# Antibody replacements against a DUF2116 Zn-ribbon protein

The surface this antibody covers is a largely helical patch, with adjoining loops and a little strand, on a DUF2116 family Zn-ribbon domain-containing protein from Pedobacter. It mixes nonpolar side chains with amides and charges.

Target sequence: MGNCLDCGKKLSGRLDKKFCDDYCRGHYNNELNKNKNTALKEINSILKKNAAILQKLEEKGVTKLTQQMLIVAGFDFNFFTHQLSGQAGEVYNCCYNYGYCFVTENELVLKVIGDRNKF

Starting antibody variable domains: VH: EVQLLESGGGVVQPGGSLRLSCAASGFDISNYAMNWVRQAPGRGLEWVSAISGSGGSTYYADSVKGRFTISRDNSKNTLYLQMNSLRAEDTAVYYCAKDKKEQYGGYFAGNLDYWGQGTLVTVSS VL: DIVMTQSPLSLPVTPGEPASISCRSSQSLDVFDIANGLDWYLQKPGQSPQLLIYLISDRLSGVPDRFSGSGSGTDFTLKISRVEAEDVGVYYCMQILLTPVTFGQGTRLEIK

Modelled complex:
């Protein structure tokens, strides 16, 4: 004896039935996808903001700055998409196609990465 | 509940050394940058030093650079300040302060949301 | 170093009246058109400093709505819409744009 996964009402008919009707099936699946999409949208929003900050700096010709300047601009250092190694072994943290590398404890340099991600 | 408790202050002669400790509870200091801020008697606040959550990056005010060393022992949830070559100008209450932003890595932000009660350091001949 | 200059240094206020504290930096704290590089702290008598406002205008959780921060560039303001007795103490602004991090000299708020 099964109950509707969405509304909890007792089901009748086929043994493998999971929902009262198409409304309950659609509502249940929409609630599941809503939670997943919210989390993905939040993380992507942070990454897009980070990338936009780096892009704006690159567009203004800024190639060297401090980490405090990025923090003040709203950059979140907890989020990047990937890391790349430079030829001298330096590590670039990348938000999509915009990267940065620490050259001292506090100073960093910016780099536009050749591989393009579709935005 | 977040708490910070400084210890190790006292009276010391010029040229002497002291080691301050800040015991943290209610949070894991490895996730946060930690700071020392001091206040001379009757004076305002002066930022002294900061250290990243991992300990990989350290920052100092010019007035203490080369004489003070900030460090942390994350397994003991404790922040330290080694003060060498002390001067009369170093006389102050020393506060331990937590950065608001959780950061996994070597970053420093400076929004200090929790402060300890302070420990007094007096440098006098 | 970035020098932070507060005015007034002493601020007597009648309870229930507004108060305004000015903070000026020796250079712009903006990063592009983004103004976030300043915090406000209160040190009540006999207590450790406490964060009130961070990133110019964001109130820390538990800070009453009567406190508000604003400003950009080199000019910043903390406003208290209606001063209460528990608001007495010394108010400090602090810039976080450059190391060393620097405070203003403080504004002592007292009840008349």
């Amino acid at each position: 004896m099964g109950n509707c996964l969405d509304c909890g009402k007792k089901l009748s008919g086929r043994l493998d039935k999971k929902f009262c009707d198409d409304y309950c099936r659609g509502h249940y699946n929409n609630e599941l996808n809503k939670n997943k999409n919210t989390a993905l949208k939040e993380i992507n929003s942070i990454l897009k903001k980070n990338a936009a900050i780096l892009q704006k700096l690159e567009e203004k010709g800024v190639t060297k700055l401090t980490q405090q300047m990025l923090i003040v601009a709203g950059f979140d250092f907890n989020f990047f998409t990937h890391q790349l190694s430079g030829q001298a072994g330096e590590v670039y943290n990348c938000c999509y196609n915009y990267g940065y590398c620490f050259v001292t404890e506090n100073e960093l340099v910016l780099k536009v990465i050749g591989d393009r991600n579709k935005f | 509940e977040v708490q910070l408790l400084e210890s190790g202050g006292g009276v010391v002669q010029p040229g002497g050394s002291l080691r301050l400790s800040c015991a943290a509870s209610g949070f894991d200091i490895s996730n946060y940058a930690m700071n020392w801020v001091r206040q001379a008697p009757g004076r305002g606040l002066e930022w002294v030093s900061a250290i990243s959550g991992s300990g990989g990056s350290t920052y100092y005010a010019d007035s203490v650079k080369g004489r003070f060393t900030i460090s942390r022992d994350n397994s003991k949830n404790t922040l330290y300040l080694q003060m060498n070559s002390l001067r009369a100008e170093d006389t102050a209450v020393y506060y331990c302060a937590k950065d608001k932003k959780e950061q996994y890595g070597g970053y420093f932000a400076g929004n200090l949301d929790y402060w300890g009660q302070g420990t007094l350091v007096t440098v006098s001949s | 170093d970035i020098v932070m200059t507060q005015s007034p240094l002493s601020l007597p206020v009648t309870p229930g009246e507004p108060a305004s504290i000015s903070c000026r930096s020796s250079q712009s704290l903006d990063v592009f058109d983004i103004a976030n590089g300043l915090d406000w702290y209160l040190q009540k008598p006999g207590q450790s400093p406490q964060l009130l406002i961070y990133l110019i205008s964001d109130r820390l959780s538990g800070v009453p709505d009567r406190f508000s921060g604003s400003g950009s560039g080199t000019d910043f303001t903390l406003k208290i819409s209606r001063v209460e007795a528990e608001d007495v103490g010394v108010y400090y602004c602090m810039q976080i744009l450059l190391t060393p991090v620097t405070f203003g000299q403080g504004t002592r708020l007292e009840i008349k």

All structures and binding changes here come from computation, not experiment. Numbering runs sequentially along each chain, without an antibody numbering scheme. Each trial modifies the incumbent, the best design so far, and is compared with it.

## Trial 1: heavy-chain G106Q

Q: Heavy-chain Gly106, in CDR-H3, only grazes target Gln67. What does glutamine do here?

A: The variant ranks about level, so the incumbent stays. Gln106 makes a backbone hydrogen bond to Gln67, while heavy-chain Phe108 loses contact with target Gln68. The two changes may offset each other.

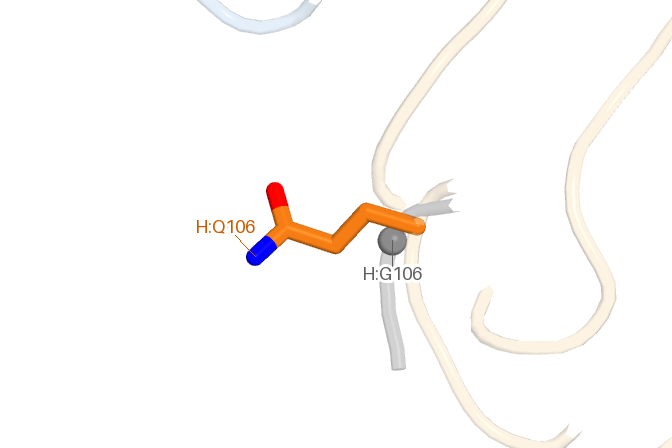
Heavy-chain G106Q is shown with the old residue gray and the new one orange, and no target residue (blue in the close-ups) is near enough to appear. Dashes in these pictures mark polar contacts in a single prediction; only those that persist from model to model count as bonds in the text.

## Trial 2: light-chain V31A and I34L

Q: In CDR-L1, light-chain Val31 touches target Met69, Val72 and Ala73, and Ile34 touches Ala73. How do alanine and leucine compare?

A: Predicted binding is essentially unchanged, and neither replacement is kept. The smaller Ala31 retains only Val72, while Leu34 adds target Lys56. Nearby, light-chain Phe32 picks up target Leu65 and Met69, but some heavy-chain contacts lapse. The interface seems to redistribute its contacts without net benefit.

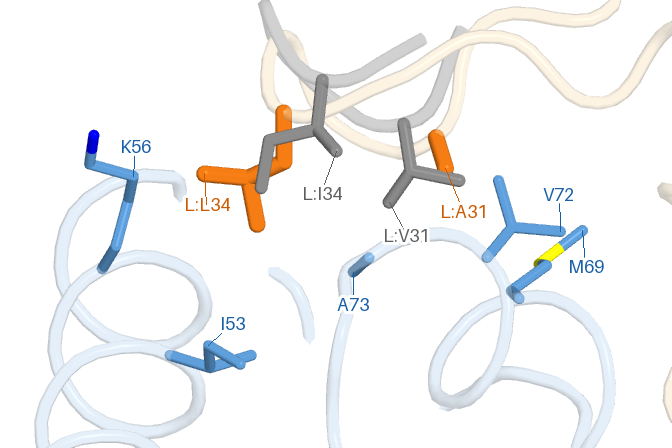
Light-chain V31A and I34L appear with target Ile53, Lys56, Met69, Val72 and Ala73.

## Trial 3: light-chain N36V

Q: Light-chain Asn36 rests against target Val72 and hydrogen-bonds to its backbone. What happens with valine?

A: The result is a predicted loss, and Asn36 stays. The variant cannot be placed reliably on the target. Valine lacks the amide and branches close to the backbone, so either lost bonding or an altered loop shape could be responsible.

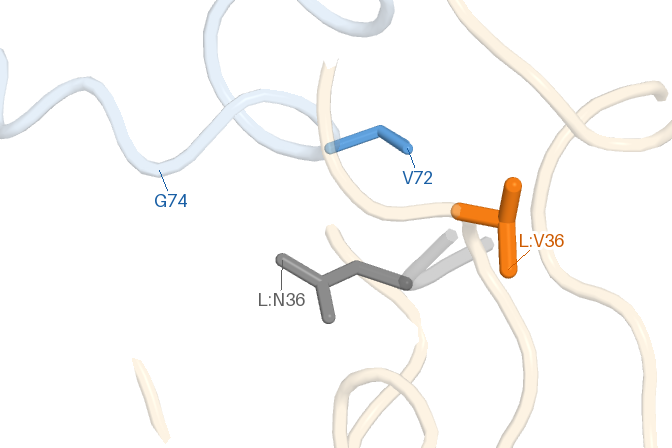
Light-chain N36V is drawn beside target Val72 and Gly74.

## Trial 4: heavy-chain E102Q and light-chain I96L

Q: Heavy-chain Glu102 makes a backbone hydrogen bond to target Asn78. Light-chain Ile96, in CDR-L3, makes one to target Gln68 and touches Val72. How do glutamine and leucine fare?

A: The pair ranks lower and is dropped. Its position on the target is uncertain, so contacts offer no explanation. One replacement removes a charge and the other moves a branch point, but their effects cannot be separated.

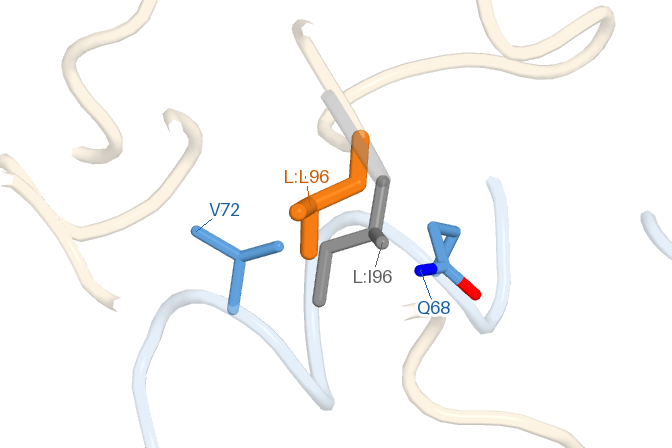
Light-chain I96L is shown near target Gln68 and Val72.

## Trial 5: heavy-chain F108W

Q: Heavy-chain Phe108 lies against target Gln68. What does the larger ring system of tryptophan do?

A: The ranking hardly moves, and Phe108 remains. Trp108 meets the same Gln68, suggesting that the extra bulk fits but finds nothing more to hold.

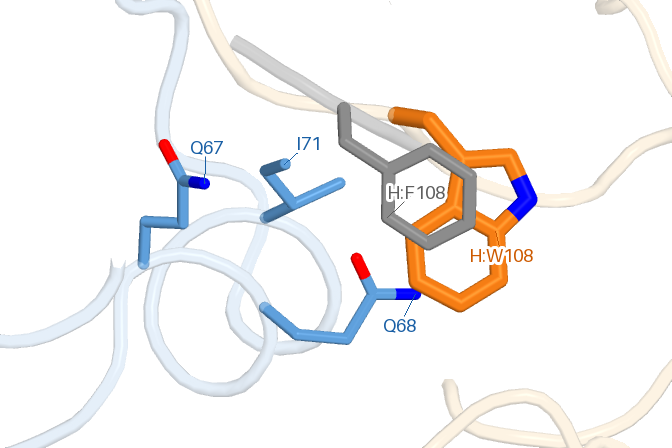
Heavy-chain F108W appears with target Gln67, Gln68 and Ile71.

## Trial 6: light-chain G37L

Q: Light-chain Gly37 makes marginal contact with target Val72. What follows from giving it a leucine side chain?

A: A predicted loss leaves the incumbent in place. No dependable bound arrangement emerges. Leucine may crowd this spot, or the loop may need backbone angles that glycine adopts more easily.

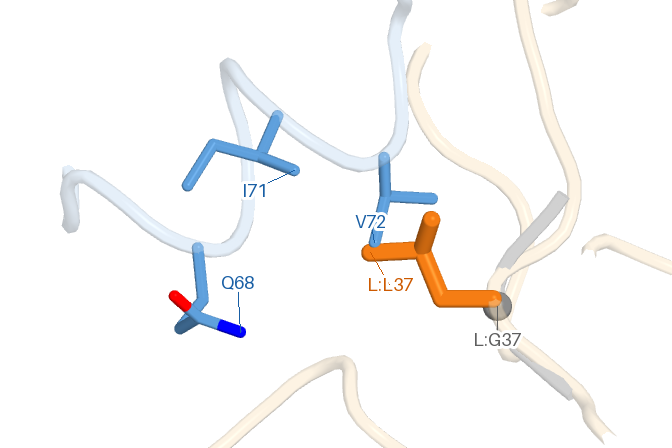
Light-chain G37L is overlaid on the earlier design's pose, near target Gln68, Ile71 and Val72.

## Trial 7: light-chain I34L and A35G

Q: Light-chain Ile34 touches target Ala73, while Ala35 has no lasting target contact. How does the design respond to leucine and glycine?

A: It ranks higher and becomes the incumbent, carrying both replacements forward. Leu34 reaches target Lys56 and Leu57 as well as Ala73, Gly35 brushes Val72, and light-chain Asp33 gains a salt bridge to target Lys60.

Light-chain Val31 loses Ala73 and Asn36 loses its Val72 contacts, so the Asn36 hydrogen bond appears dispensable in this setting. Glycine may let the loop settle with leucine against the helices. However, I34L also features in the level result of trial 2, and neither replacement is tested alone.

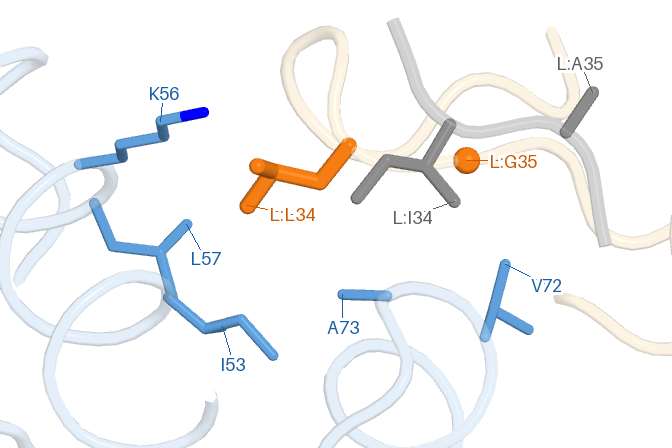
Light-chain I34L and A35G are drawn with target Ile53, Lys56, Leu57, Val72 and Ala73.

## Trial 8: heavy-chain Y104E and light-chain I96L

Q: Heavy-chain Tyr104 lies against target Asn78 and makes a backbone hydrogen bond to it. Light-chain Ile96 bonds similarly to target Gln68 and touches Val72. What do glutamate and leucine bring?

A: They bring a large predicted loss, and both are discarded. The complex is too uncertain to read contacts from, and this trial alone cannot apportion the blame.

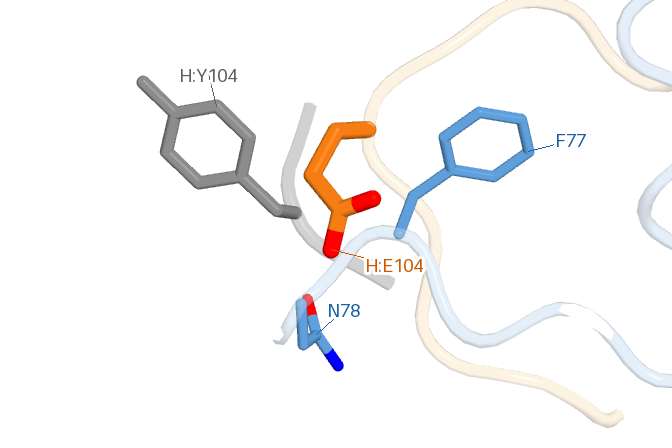
Heavy-chain Y104E is superimposed on the earlier design's pose beside target Phe77 and Asn78.

## Trial 9: heavy-chain Y104E

Q: What happens when glutamate alone replaces heavy-chain Tyr104, the ring against target Asn78?

A: The variant ranks far lower, again without a reliable placement, and Tyr104 stays. Y104E is thus enough for a large predicted loss without I96L. It probably costs useful ring contact while putting a negative charge in the neighbourhood of target Asp76.

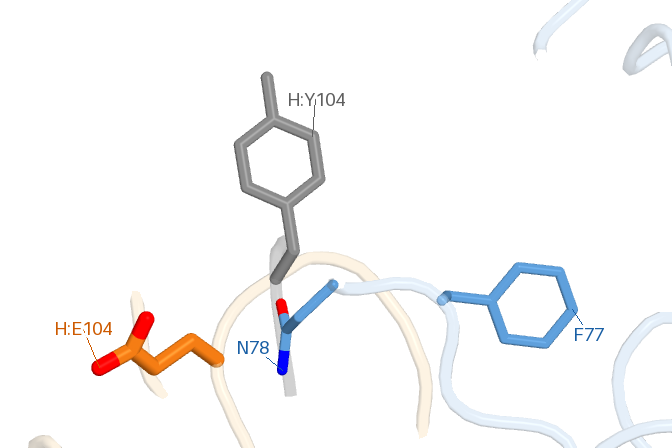
Heavy-chain Y104E is shown with target Phe77 and Asn78.

## Trial 10: heavy-chain Y104D

Q: How does the shorter aspartate do in place of heavy-chain Tyr104 against target Asn78?

A: The predicted loss is large here too, and the incumbent stands. The binding geometry remains unresolved. Both acids could still make a backbone hydrogen bond, which points to the missing ring, the added charge or both.

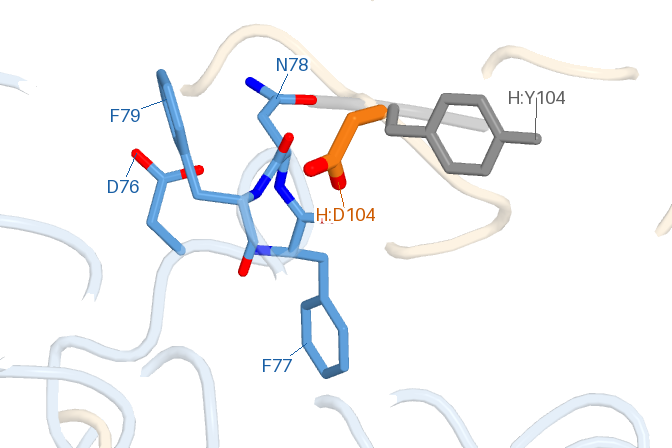
Heavy-chain Y104D is laid over the earlier design's pose, near target Asp76, Phe77, Asn78 and Phe79.

## Trial 11: light-chain D33W

Q: Light-chain Asp33 forms a salt bridge with target Lys60. What is the effect of tryptophan?

A: This design ranks far below the incumbent and is set aside. No trustworthy complex is predicted. Tryptophan cannot pair with a positive charge as aspartate does, and its bulk may fit poorly beside target Lys56 and Lys60.

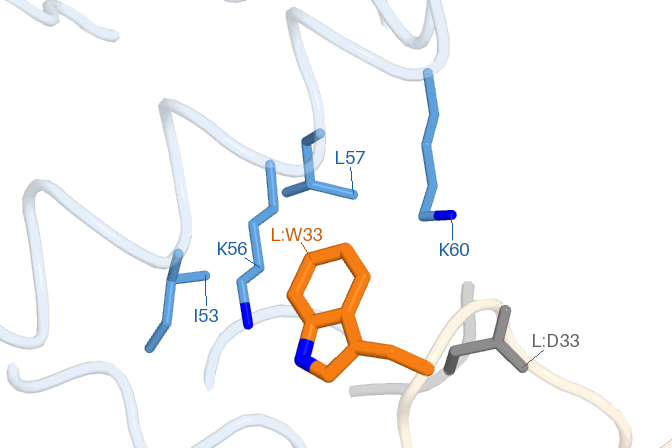
Light-chain D33W appears with target Ile53, Lys56, Leu57 and Lys60.

## Trial 12: light-chain L34N

Q: Light-chain Leu34 sits against target Lys56, Leu57 and Ala73. How does the similarly sized asparagine compare?

A: A large predicted loss keeps Leu34 in the design. The variant's position is unclear, but the chemistry suggests a reason. Leucine and isoleucine both offer hydrocarbon to this largely nonpolar spot, whereas an amide would give up water with few bonding partners in return.

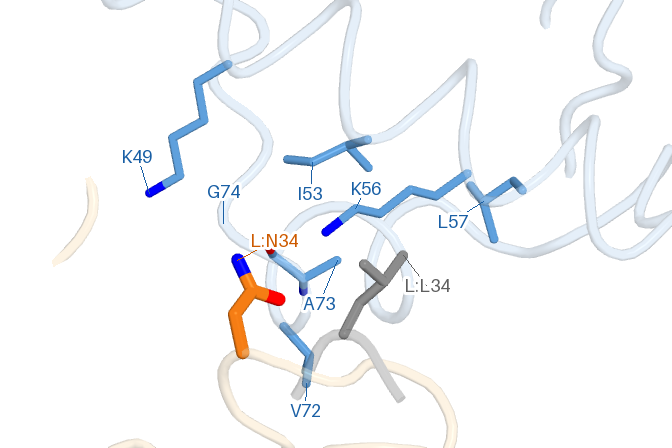
Light-chain L34N is overlaid on the earlier design's pose, with target Ile53, Lys56, Leu57, Val72 and Ala73 nearby.

## Trial 13: light-chain F32Y

Q: In the incumbent, light-chain Phe32 touches target Leu57 and Val62. What does tyrosine's added hydroxyl change?

A: It gives a predicted gain, and this variant becomes the incumbent. Tyr32 keeps both contacts and adds target Lys60. Elsewhere, heavy-chain Tyr59 meets target Asn106 and Phe108 makes a backbone hydrogen bond to Gln67, while Tyr104 no longer rests against Asn78. A ring with a polar tip plausibly suits a nonpolar patch bordered by lysine, though the distant shifts may also contribute.

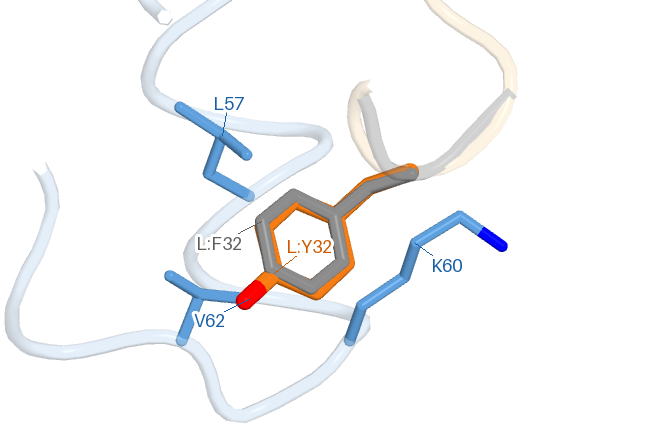
Light-chain F32Y is drawn with target Leu57, Lys60 and Val62.

## Trial 14: heavy-chain G110Y

Q: Heavy-chain Gly110 has no consistent contact with the target. How does tyrosine fare in its place?

A: The variant ranks higher and takes over as incumbent. Tyr110 lies against target Gln68, and the backbone hydrogen bond of heavy-chain Phe108 moves from Gln67 to Gln68. In CDR-H2, Ser57 and Tyr59 gain hydrogen bonds to target Glu105 and Asn106, respectively, while heavy-chain Ala109 loses target Ile71. The ring probably fills unused space and may steady the surrounding loops.

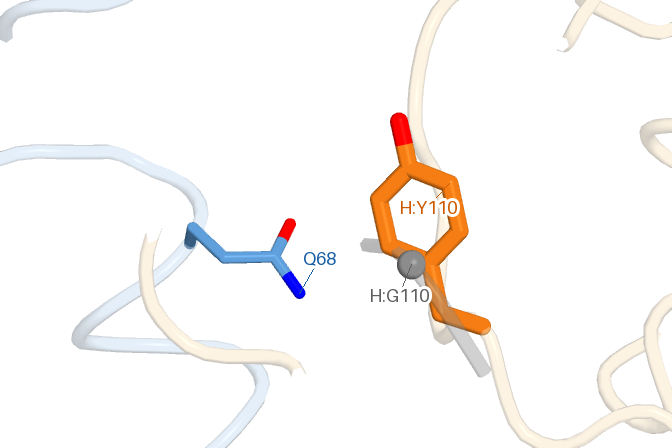
Heavy-chain G110Y is shown beside target Gln68.

## Trial 15: light-chain L98Y

Q: Light-chain Leu98 also lacks a steady target contact. What does tyrosine do here?

A: Predicted binding stays about the same, so Leu98 is retained. Tyr98 only skims target Met69, apparently too lightly to matter.

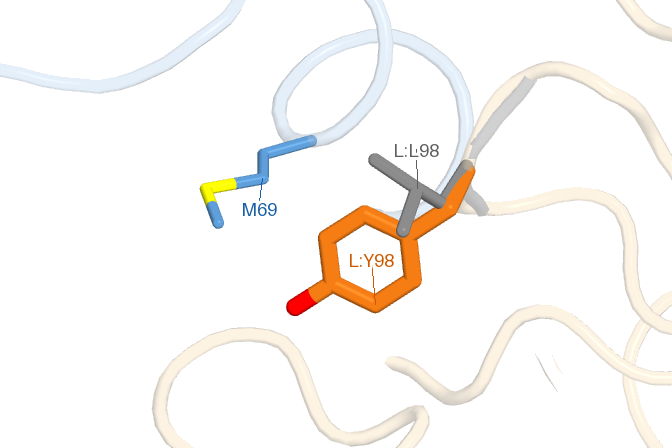
Light-chain L98Y appears near target Met69.

## What this target wants from a binder

The best design comes from trial 14 and carries light-chain F32Y, I34L and A35G with heavy-chain G110Y. It ranks far higher than the start, and its interface is predicted with confidence.

Final sequence: VH: EVQLLESGGGVVQPGGSLRLSCAASGFDISNYAMNWVRQAPGRGLEWVSAISGSGGSTYYADSVKGRFTISRDNSKNTLYLQMNSLRAEDTAVYYCAKDKKEQYGGYFAYNLDYWGQGTLVTVSS VL: DIVMTQSPLSLPVTPGEPASISCRSSQSLDVYDLGNGLDWYLQKPGQSPQLLIYLISDRLSGVPDRFSGSGSGTDFTLKISRVEAEDVGVYYCMQILLTPVTFGQGTRLEIK

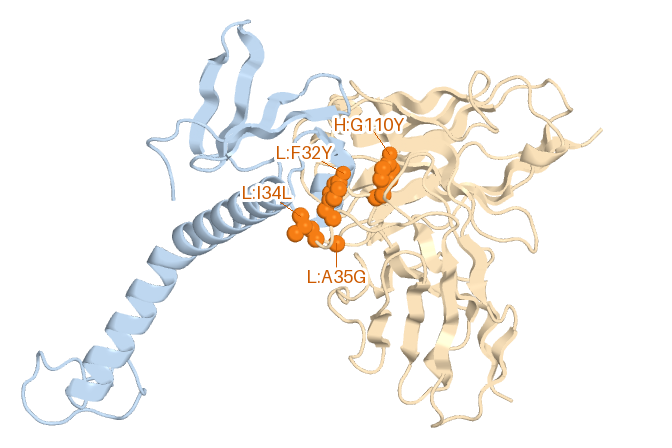
The final complex shows the target in pale blue, the binder in pale orange and side chains that differ from the start as orange spheres.

The predictions favor nonpolar cover for the target's helices. Light-chain Tyr32 and Leu34 share target Leu57 and extend to Val62 and Ala73, respectively, while light-chain Val31 and Leu97 cover Met69 and Val72. Small residues appear to suit light-chain positions 35 and 37.

They also favor heavy-chain aromatic rings: Tyr104 at target Asn78, Tyr107 at Gln67, Phe77 and Phe102, and Tyr110 at Gln68. Complementary charges complete the modelled interface, with light-chain Asp33 facing target Lys60 and heavy-chain Lys101 facing Asp76, alongside hydrogen bonds to target Gln68, Asn78, Glu105 and Asn106.

The predictions argue most strongly against acids at heavy-chain 104, tryptophan at light-chain 33 and asparagine at light-chain 34. They also disfavor light-chain N36V and G37L, and heavy-chain E102Q paired with light-chain I96L. Extra bulk that reaches little new surface, as at heavy-chain 108 or light-chain 98, offers no predicted advantage.